Shaping a nanobody against a Streptomyces DksA C4-type domain-containing protein

The surface this nanobody covers on its target, a Streptomyces DksA C4-type domain-containing protein, combines a helix bearing two glutamates with neighbouring strands and loops that offer leucines, prolines and arginine.

Target sequence: MNDLPPDLPRLTVLETYLDLQLRAVRRSIAELQHPPVSPAAEAWTLERIRTDPQRPLGRLHRSTCHLSSGPTLNRMEARLALREPGIEPCTGCLPEEGLRE

Starting nanobody: QVQLVESGGSLVQPGGSLRLSCAASGRTSSIYPVGWFRQAPGKEREFVAAITLSRGITNYADSAKGRFTLSRDNTKNTVYLQMNSLKPDDTAVYYCAAGTGGIAGSDRGFYDYWGQGTQVTVSS

This is the structural model for those sequences.
């Protein structure tokens, strides 16, 4: 039984909606078939800034950041670092994504 | 400028306990965290545990969890490492370390000051 609207405008809207849904389903299937490989080096670094008292003492980076420097942190240590005064996340690599959960 | 002096290392039997002490002198208000590392013969120095002085937040290596406990006495500027259920694999020189910046991190690059080390030997 065909319940489709007979006009082009409503068919076009329906086509757009179904395409978006199909894309979402295809992403879910791909993730289940090929789950993302967890990076063995999921790691952060802490850039130490020894400057005047009005400057931050450190900046957190992802280990893959081009500006990355300093000692390495694991996930738990990176969460603790974001809670410390004087430590701020790098604006370029967004190291805080996924840490605040 | 900070000086760190470890004490308490000795020979013990497997299953025994030891308490290591790290006394800080010449301290400044910026000395945080304090941590313990160890180095067995032929191996690289590895992280054991660390504590922040301002908040008492602790970080333990997997090999230390459940057996080792950090504590501190702020009136004496001393950090203690209580080691229970000791195993031969815990045999090492134990080093106290202190850093600036407030992070009790496991990477030795967080630590700017180091003690001389104290020998712990676990043998039957």
């Amino acid at each position: 039984m065909n319940d489709l609207p007979p006009d082009l405008p409503r068919l076009t809207v329906l086509e757009t909606y179904l395409d978006l849904q199909l894309r979402a389903v295809r992403r879910s299937i791909a993730e289940l078939q090929h789950p993302p490989v967890s990076p063995a080096a999921e790691a952060w670094t802490l850039e130490r800034i020894r400057t005047d008292p009005q400057r931050p003492l450190g900046r957190l980076h992802r280990s893959t950041c081009h500006l990355s420097s300093g000692p390495t942190l694991n996930r738990m240590e990176a969460r603790l670092a974001l809670r410390e005064p004087g430590i701020e996340p790098c604006t370029g690599c967004l190291p805080e994504e996924g840490l605040r959960e | 400028q900070v000086q760190l002096v470890e004490s308490g290392g000795s020979l013990v039997q497997p299953g025994g306990s030891l308490r290591l002490s790290c006394a800080a002198s010449g301290r400044t208000s910026s000395i945080y965290p304090v941590g313990w590392f160890r180095q067995a013969p032929g191996k690289e120095r590895e992280f054991v545990a660390a504590i922040t002085l301002s908040r008492g937040i602790t970080n333990y290596a997997d090999s230390a969890k459940g057996r080792f406990t950090l504590s501190r006495d702020n009136t004496k500027n001393t950090v203690y490492l209580q080691m229970n259920s000791l195993k031969p694999d815990d045999t090492a020189v134990y080093y106290c370390a202190a850093g600036t910046g407030g992070i009790a991190g496991s990477d030795r690059g967080f630590y700017d000051y180091w003690g001389q080390g104290t020998q712990v030997t676990v043998s039957s």

Numbering is sequential along each chain and follows no antibody scheme. Every structure and outcome here is computed, and none has been checked by experiment.

At the start, the binder's CDR2 loop lies against the helix, with Arg55 pairing with target Glu84 and Asn59 hydrogen bonding to target Glu77. CDR3 reaches from the helix across to target Leu46 and Arg48. Each round mutates the best binder so far, called the incumbent.

Round 1 makes Gly102→Glu and Ser106→Thr in CDR3. The glycine grazes target Glu84, while the serine hydrogen bonds to target Glu77 through both backbone and side chain. Predicted affinity declines steeply from the incumbent, and no reliable pose emerges. Repulsion between glutamates or crowding by threonine's extra methyl could be responsible.

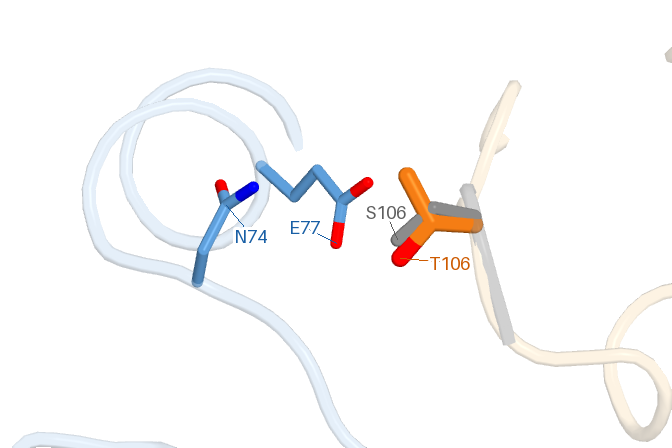
Ser106→Thr overlaid on the earlier pose near target Asn74 and Glu77, with the old side chain gray, the new one orange and target residues blue. Dashes in these pictures mark polar contacts in a single prediction; the text goes by what most predictions agree on, which may be fewer bonds.

Round 2 makes Asp107→Gly and Phe110→Leu in CDR3. The aspartate rests against target Pro71 and Thr72, hydrogen bonding to the latter's backbone, and the phenylalanine covers target Leu46, Pro71 and Leu73. Modelled binding is judged far worse. The variant cannot be placed with confidence, plausibly because it gives up a hydrogen bond and hydrophobic coverage together.

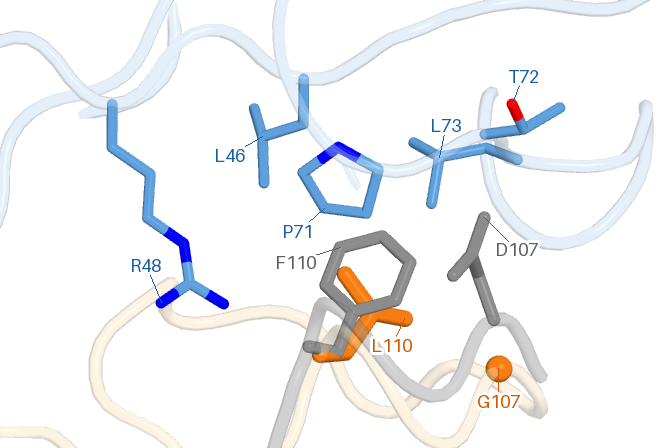
Phe110→Leu and Asp107→Gly near target Leu46, Pro71, Thr72 and Leu73.

Round 3 makes Gly109→Ser, at a CDR3 residue that brushes target Arg48 and Pro71. Once it is made, the predicted interaction is severely undermined, leaving no dependable pose. Such sensitivity suggests that the loop needs glycine's small size or its unusual backbone freedom here.

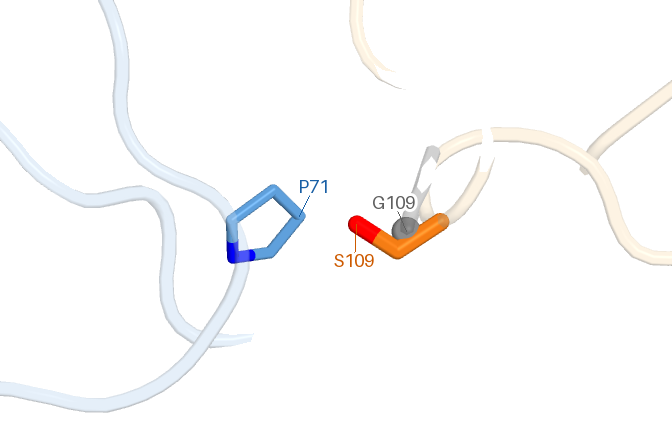
Gly109→Ser beside target Pro71.

Round 4 makes Asp107→Tyr and Phe110→Arg, replacing residues that cover target Leu46 and the loop from Pro71 to Leu73. The sequence is predicted to bind far more loosely. Its placement is uncertain, though a charged arginine would probably suit that hydrophobic patch poorly.

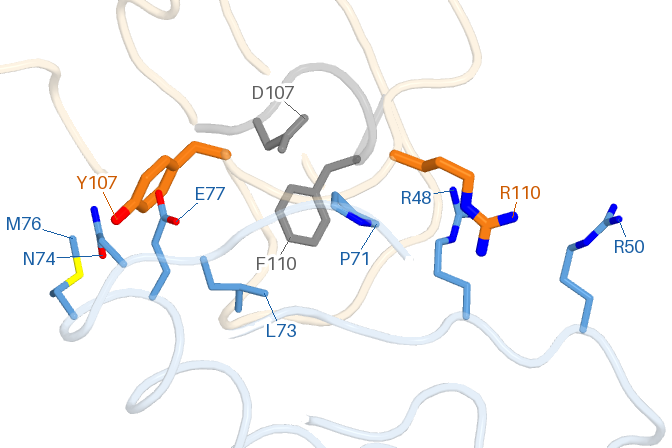
Phe110→Arg and Asp107→Tyr overlaid on the earlier pose near target Arg48, Pro71, Leu73 and Glu77.

Round 5 makes Ser54→Arg in CDR2, where serine has no lasting target contact. In the model this looks like a better binder, and it becomes the incumbent. The arginine forms no lasting contact either, so direct contacts do not explain the gain.

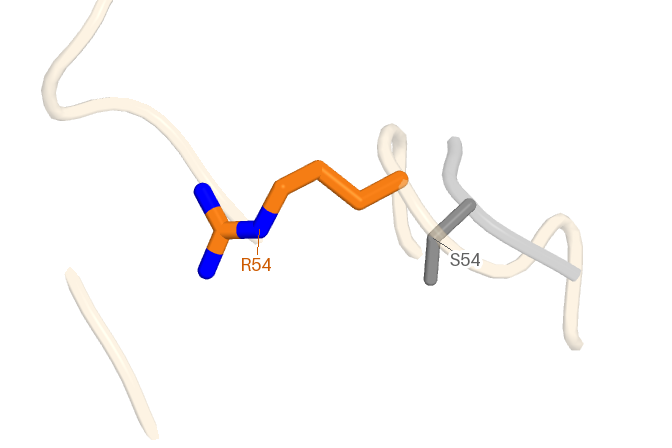
Ser54→Arg, with no target residue close enough to draw.

Round 6 makes Arg55→Asn and Gly109→Thr. The arginine forms a salt bridge with target Glu84, and the glycine skims target Arg48 and Pro71. The variant is computed to bind far less favorably and has no clear pose. Losing the charge pair may matter, but round 3 suggests that replacing the glycine could suffice.

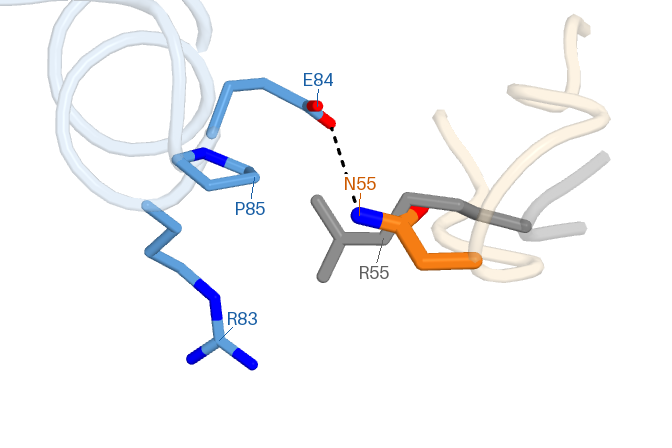
Arg55→Asn near target Arg83, Glu84 and Pro85.

Round 7 makes Arg55→Lys, Ala104→Leu and Ser106→Tyr. The arginine pairs with target Glu84, while the alanine grazes target Glu77 and the serine bonds to it. Predicted affinity falls sharply, and the pose is unresolved. Lysine keeps the charge, so added bulk against the helix is a reasonable suspect, although the effects cannot be separated.

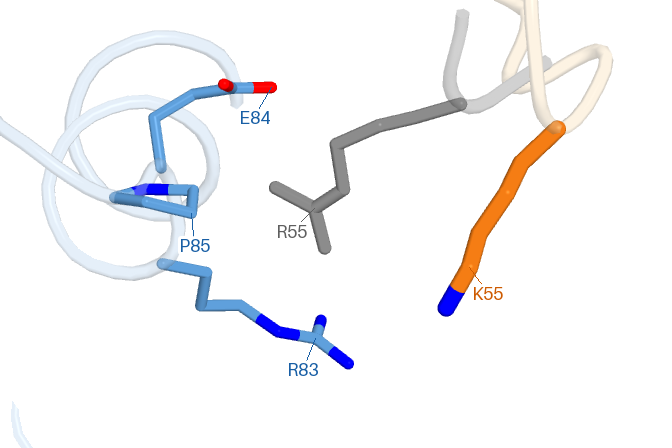
Arg55→Lys overlaid on the earlier pose near target Arg83, Glu84 and Pro85.

Round 8 makes Tyr32→Asn in CDR1. In the incumbent, the tyrosine leans on target Glu84 and hydrogen bonds to it. Computed binding is judged worse. Asparagine holds no steady contact, probably because it is too short, and binder Ile103 trades target Leu73 and Glu77 for Glu84.

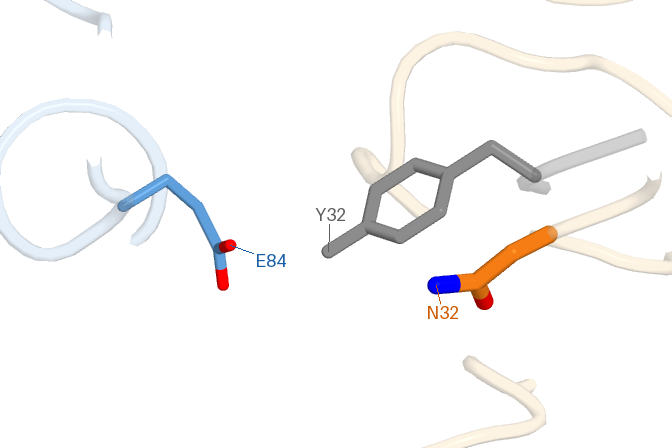
Tyr32→Asn near target Glu84.

Round 9 makes Ile103→Leu and Asp107→Trp. The isoleucine sits against target Leu73, Glu77 and Ala81, and the aspartate holds target Pro71 and Thr72. With both mutations, the modelled interaction is greatly weakened. No trustworthy pose remains to show whether the altered branching or the bulky indole is at fault.

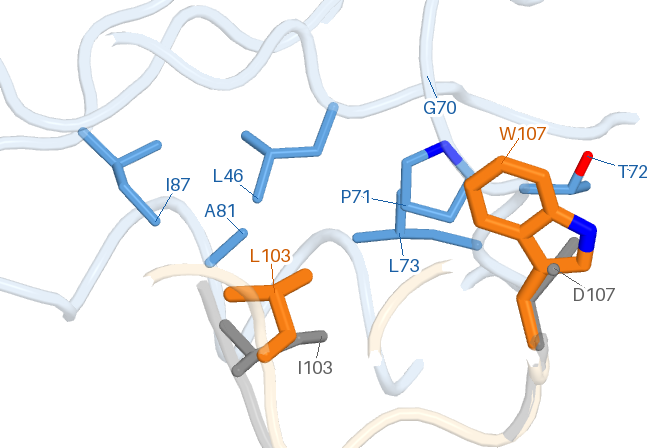
Ile103→Leu and Asp107→Trp overlaid on the earlier pose near target Pro71, Thr72, Leu73 and Ala81.

Round 10 makes Gly101→Asp, Ile103→Arg and Asp107→His. The glycine just reaches target Arg48, the isoleucine meets target Leu73 and the helix, and the aspartate bonds to target Thr72. The sequence is expected to bind much more loosely, and its position is undetermined. Burying a charge where isoleucine sat is one plausible cost.

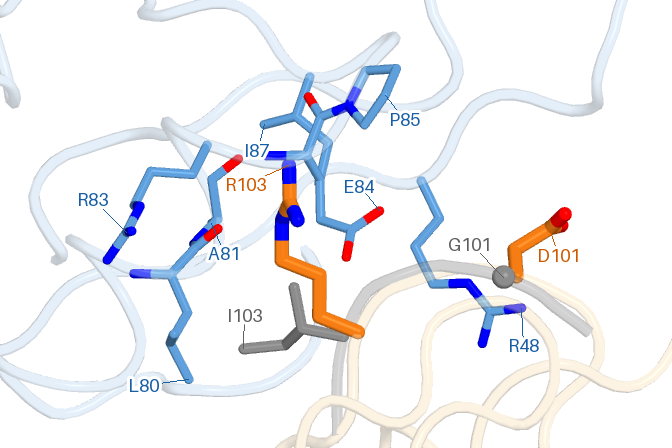
Ile103→Arg and Gly101→Asp overlaid on the earlier pose near target Arg48, Ala81 and Glu84.

Round 11 makes Ser30→Tyr in CDR1 and Gly101→Met in CDR3. The serine has no stable contact, and the glycine only brushes target Arg48. The variant looks like a better binder in the prediction, so both mutations join Arg54 in the incumbent. Tyr30 lies against target Thr51, Asp52 and Pro53, while Met101 reaches target Leu46, Arg48 and Pro71. Binder Tyr32, Arg54 and Thr100 also pick up target Pro56, Gln54 and Thr51, respectively. The ring and the flexible, nonpolar methionine probably bury surface that the small residues leave open, but neither can be credited alone.

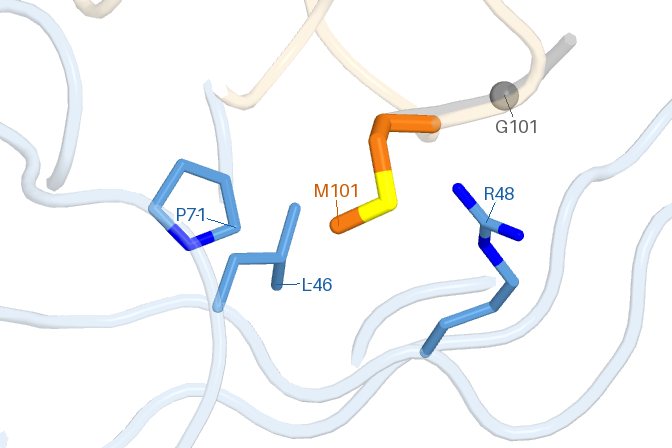
Gly101→Met near target Leu46, Arg48 and Pro71.

Round 12 makes Tyr32→Val, Met101→Gln and Phe110→Trp. The tyrosine touches target Pro56 and Glu84, and the other two share target Leu46 and Pro71. In simulation the variant binds far less favorably, without a convincing pose. Valine may be too short, glutamine too polar or tryptophan too large.

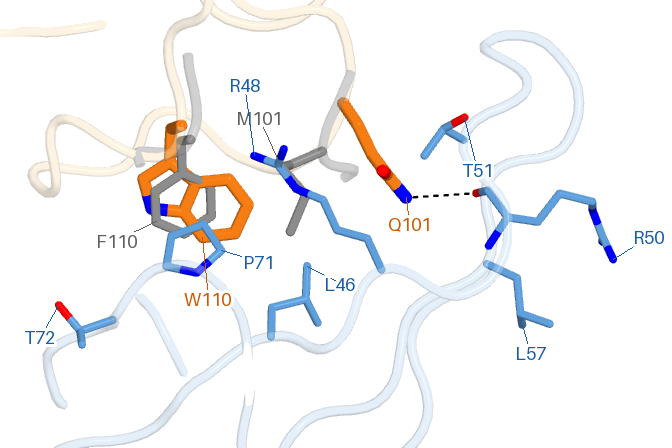
Met101→Gln and Phe110→Trp near target Leu46, Arg48, Leu57 and Pro71.

Round 13 makes Ser29→Lys and Tyr32→His in CDR1. The serine grazes target Pro53, while the tyrosine meets target Pro56 and bonds to Glu84. Predicted affinity declines. Lysine finds no steady partner, and histidine scarcely reaches target Glu84. Binder Tyr30 and Thr100 lose target Thr51, although some contacts form elsewhere. As in round 8, a smaller residue at position 32 may cover too little.

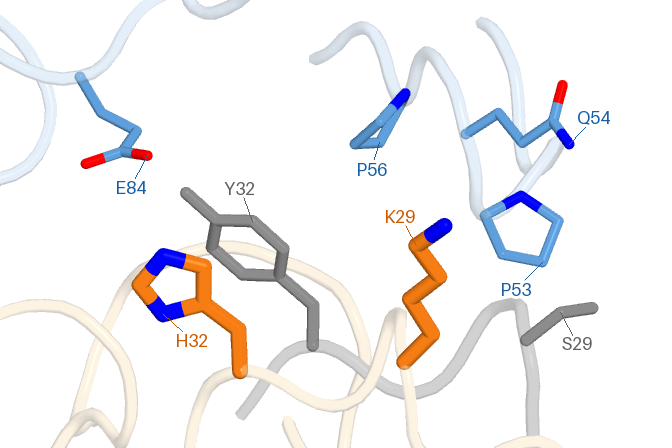
Tyr32→His and Ser29→Lys near target Pro53, Gln54, Pro56 and Glu84.

Round 14 makes Gly102→Asn, Gly105→Arg and Phe110→Met. Gly102 lightly touches target Leu46, Pro56, Glu84 and Ile87, Gly105 skims target Glu77, and Phe110 covers its hydrophobic patch. Modelled binding is judged much worse, and no pose is reliable. New side chains at the glycines may distort CDR3, and methionine lacks the ring's flat face.

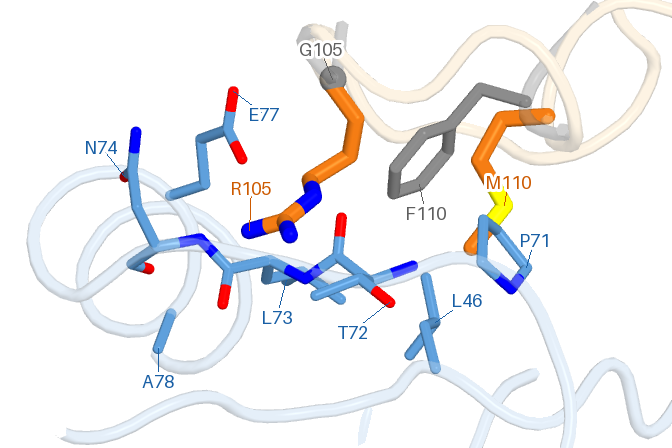
Phe110→Met and Gly105→Arg overlaid on the earlier pose near target Leu46, Pro71, Leu73 and Glu77.

Round 15 makes Tyr32→Trp, Pro33→Ala and Asp112→Pro. The tyrosine contacts target Pro56 and Glu84, the proline has no steady partner, and the aspartate, in CDR3, forms a salt bridge with target Arg48. Once these are made, the predicted interaction is strengthened, and all three are carried forward. Trp32 lies along the target loop from Pro53 to Pro56 and hydrogen bonds to the backbone of target Asp52 and Pro53. Ala33 and Pro112 make no lasting contact, and binder Met101 exchanges target Pro71 for Pro56. The broad indole plausibly gains enough on this loop to outweigh the lost salt bridge, though the proline changes may also reshape the binder.

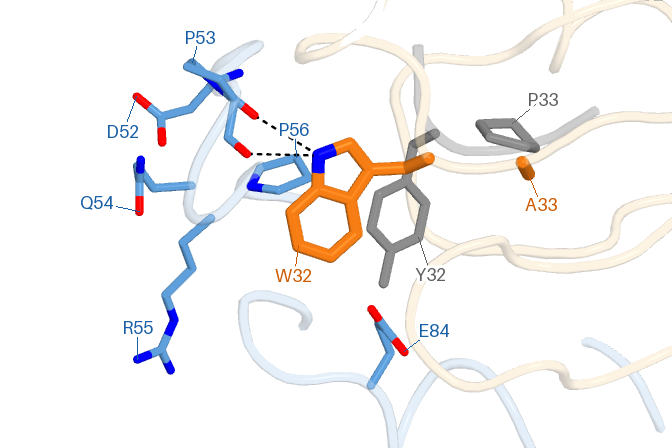
Tyr32→Trp and Pro33→Ala near target Asp52 to Pro56 and Glu84.

Round 16 makes Arg54→Phe and Gly102→His. The arginine now hydrogen bonds to the backbone of target Pro53, and the glycine grazes target Glu84. The sequence is predicted to bind far more loosely. Histidine gains a hydrogen bond to target Glu84, but phenylalanine holds nothing, and binder Tyr30 and Trp32 both lose target Asp52. The new bond apparently cannot repay those losses along the loop.

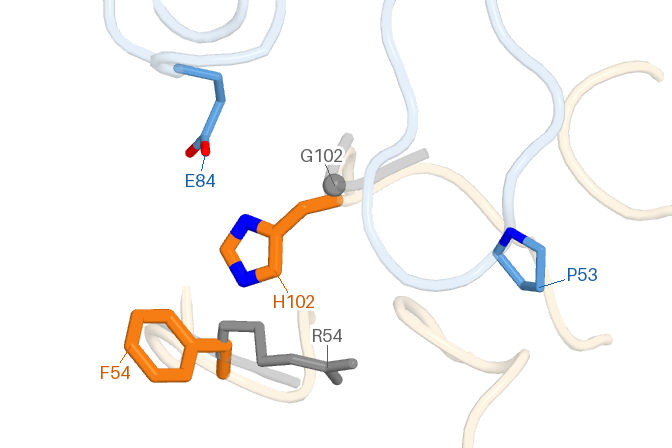
Gly102→His and Arg54→Phe near target Pro53 and Glu84.

Round 17 makes Gly102→Gln, Ser106→Lys and Phe110→Leu. The glycine brushes target Glu84, the serine bonds to target Glu77, and the ring covers target Leu46, Pro71 and Leu73. The model shows a much worse binder. Glutamine settles against target Glu84, but lysine keeps only the backbone bond to target Glu77, and leucine misses target Leu46. Binder Trp32 also loses part of its hold, so several losses probably add up.

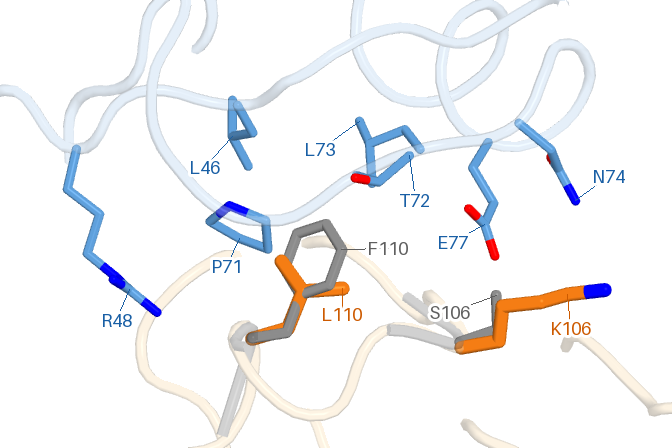
Phe110→Leu and Ser106→Lys near target Leu46, Pro71, Leu73 and Glu77.

Round 18 makes Ser29→Phe and Trp32→Phe. The serine skims target Pro53, and the tryptophan engages target Asp52 to Pro56. The variant is computed to bind far less favorably. Phe29 finds no stable contact, and Phe32 retains only target Pro56, likely because its ring is smaller and has no hydrogen bond donor.

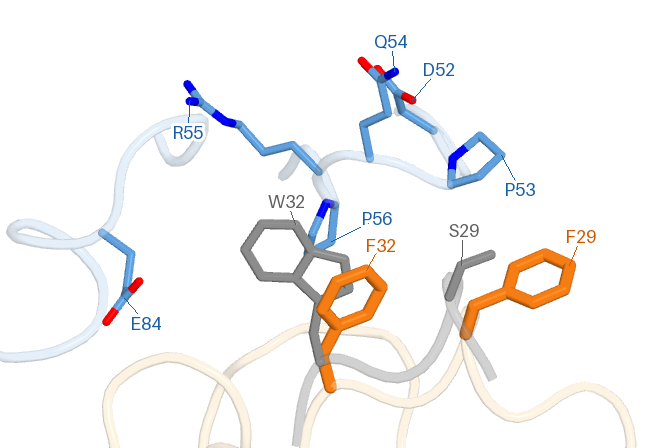
Trp32→Phe and Ser29→Phe near target Asp52 to Pro56 and Glu84.

Round 19 makes Trp32→Tyr alone, replacing the indole that lies along that target loop and bonds to its backbone. Predicted affinity drops steeply. Tyrosine hydrogen bonds to the backbone of target Pro53 and Gln54 but packs only against Pro56, and binder Tyr30, Arg54 and Arg55 lose contacts as well. This isolates the value of tryptophan in this background and suggests that its breadth matters beyond hydrogen bonding.

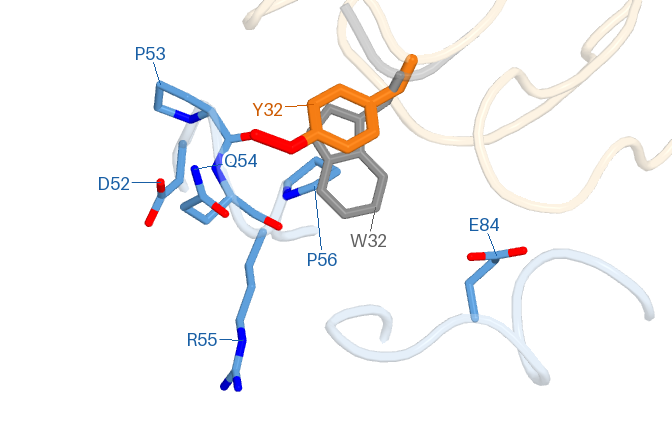
Trp32→Tyr near target Asp52 to Pro56 and Glu84.

The best design overall is the incumbent from round 15, carrying Ser30→Tyr, Tyr32→Trp, Pro33→Ala, Ser54→Arg, Gly101→Met and Asp112→Pro. It is predicted to bind far better than the start, with a confidently modelled interface.

Its sequence: QVQLVESGGSLVQPGGSLRLSCAASGRTSYIWAVGWFRQAPGKEREFVAAITLRRGITNYADSAKGRFTLSRDNTKNTVYLQMNSLKPDDTAVYYCAAGTMGIAGSDRGFYPYWGQGTQVTVSS

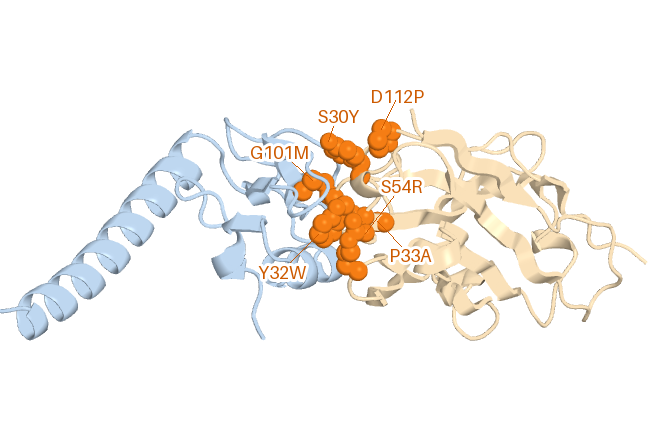
The whole final complex, with the target pale blue, the binder pale orange and side chains that differ from the start as orange spheres.

The predictions favor a binder that covers the target loop from Thr51 to Pro56 with large aromatics, most clearly Trp32, accompanied by Tyr30 and a backbone hydrogen bond from Arg54. Around target Leu46 they favor the nonpolar Met101 and Phe110, with Asp107 bonding to target Thr72 nearby. Along the helix they favor small polar partners for target Glu77 (Asn59 and Ser106), a positive Arg55 for target Glu84, and a hydrophobic Ile103 over target Ala81.

They disfavor shrinking binder position 32 or giving Gly109 a side chain. Variants that replace binder Arg55, Gly102, Ile103, Ser106, Asp107 or Phe110 also fare badly, though always alongside other mutations, so individual blame is uncertain. On the whole, the predictions favor leaving CDR3 intact from position 102 to 110 and adding contact around it.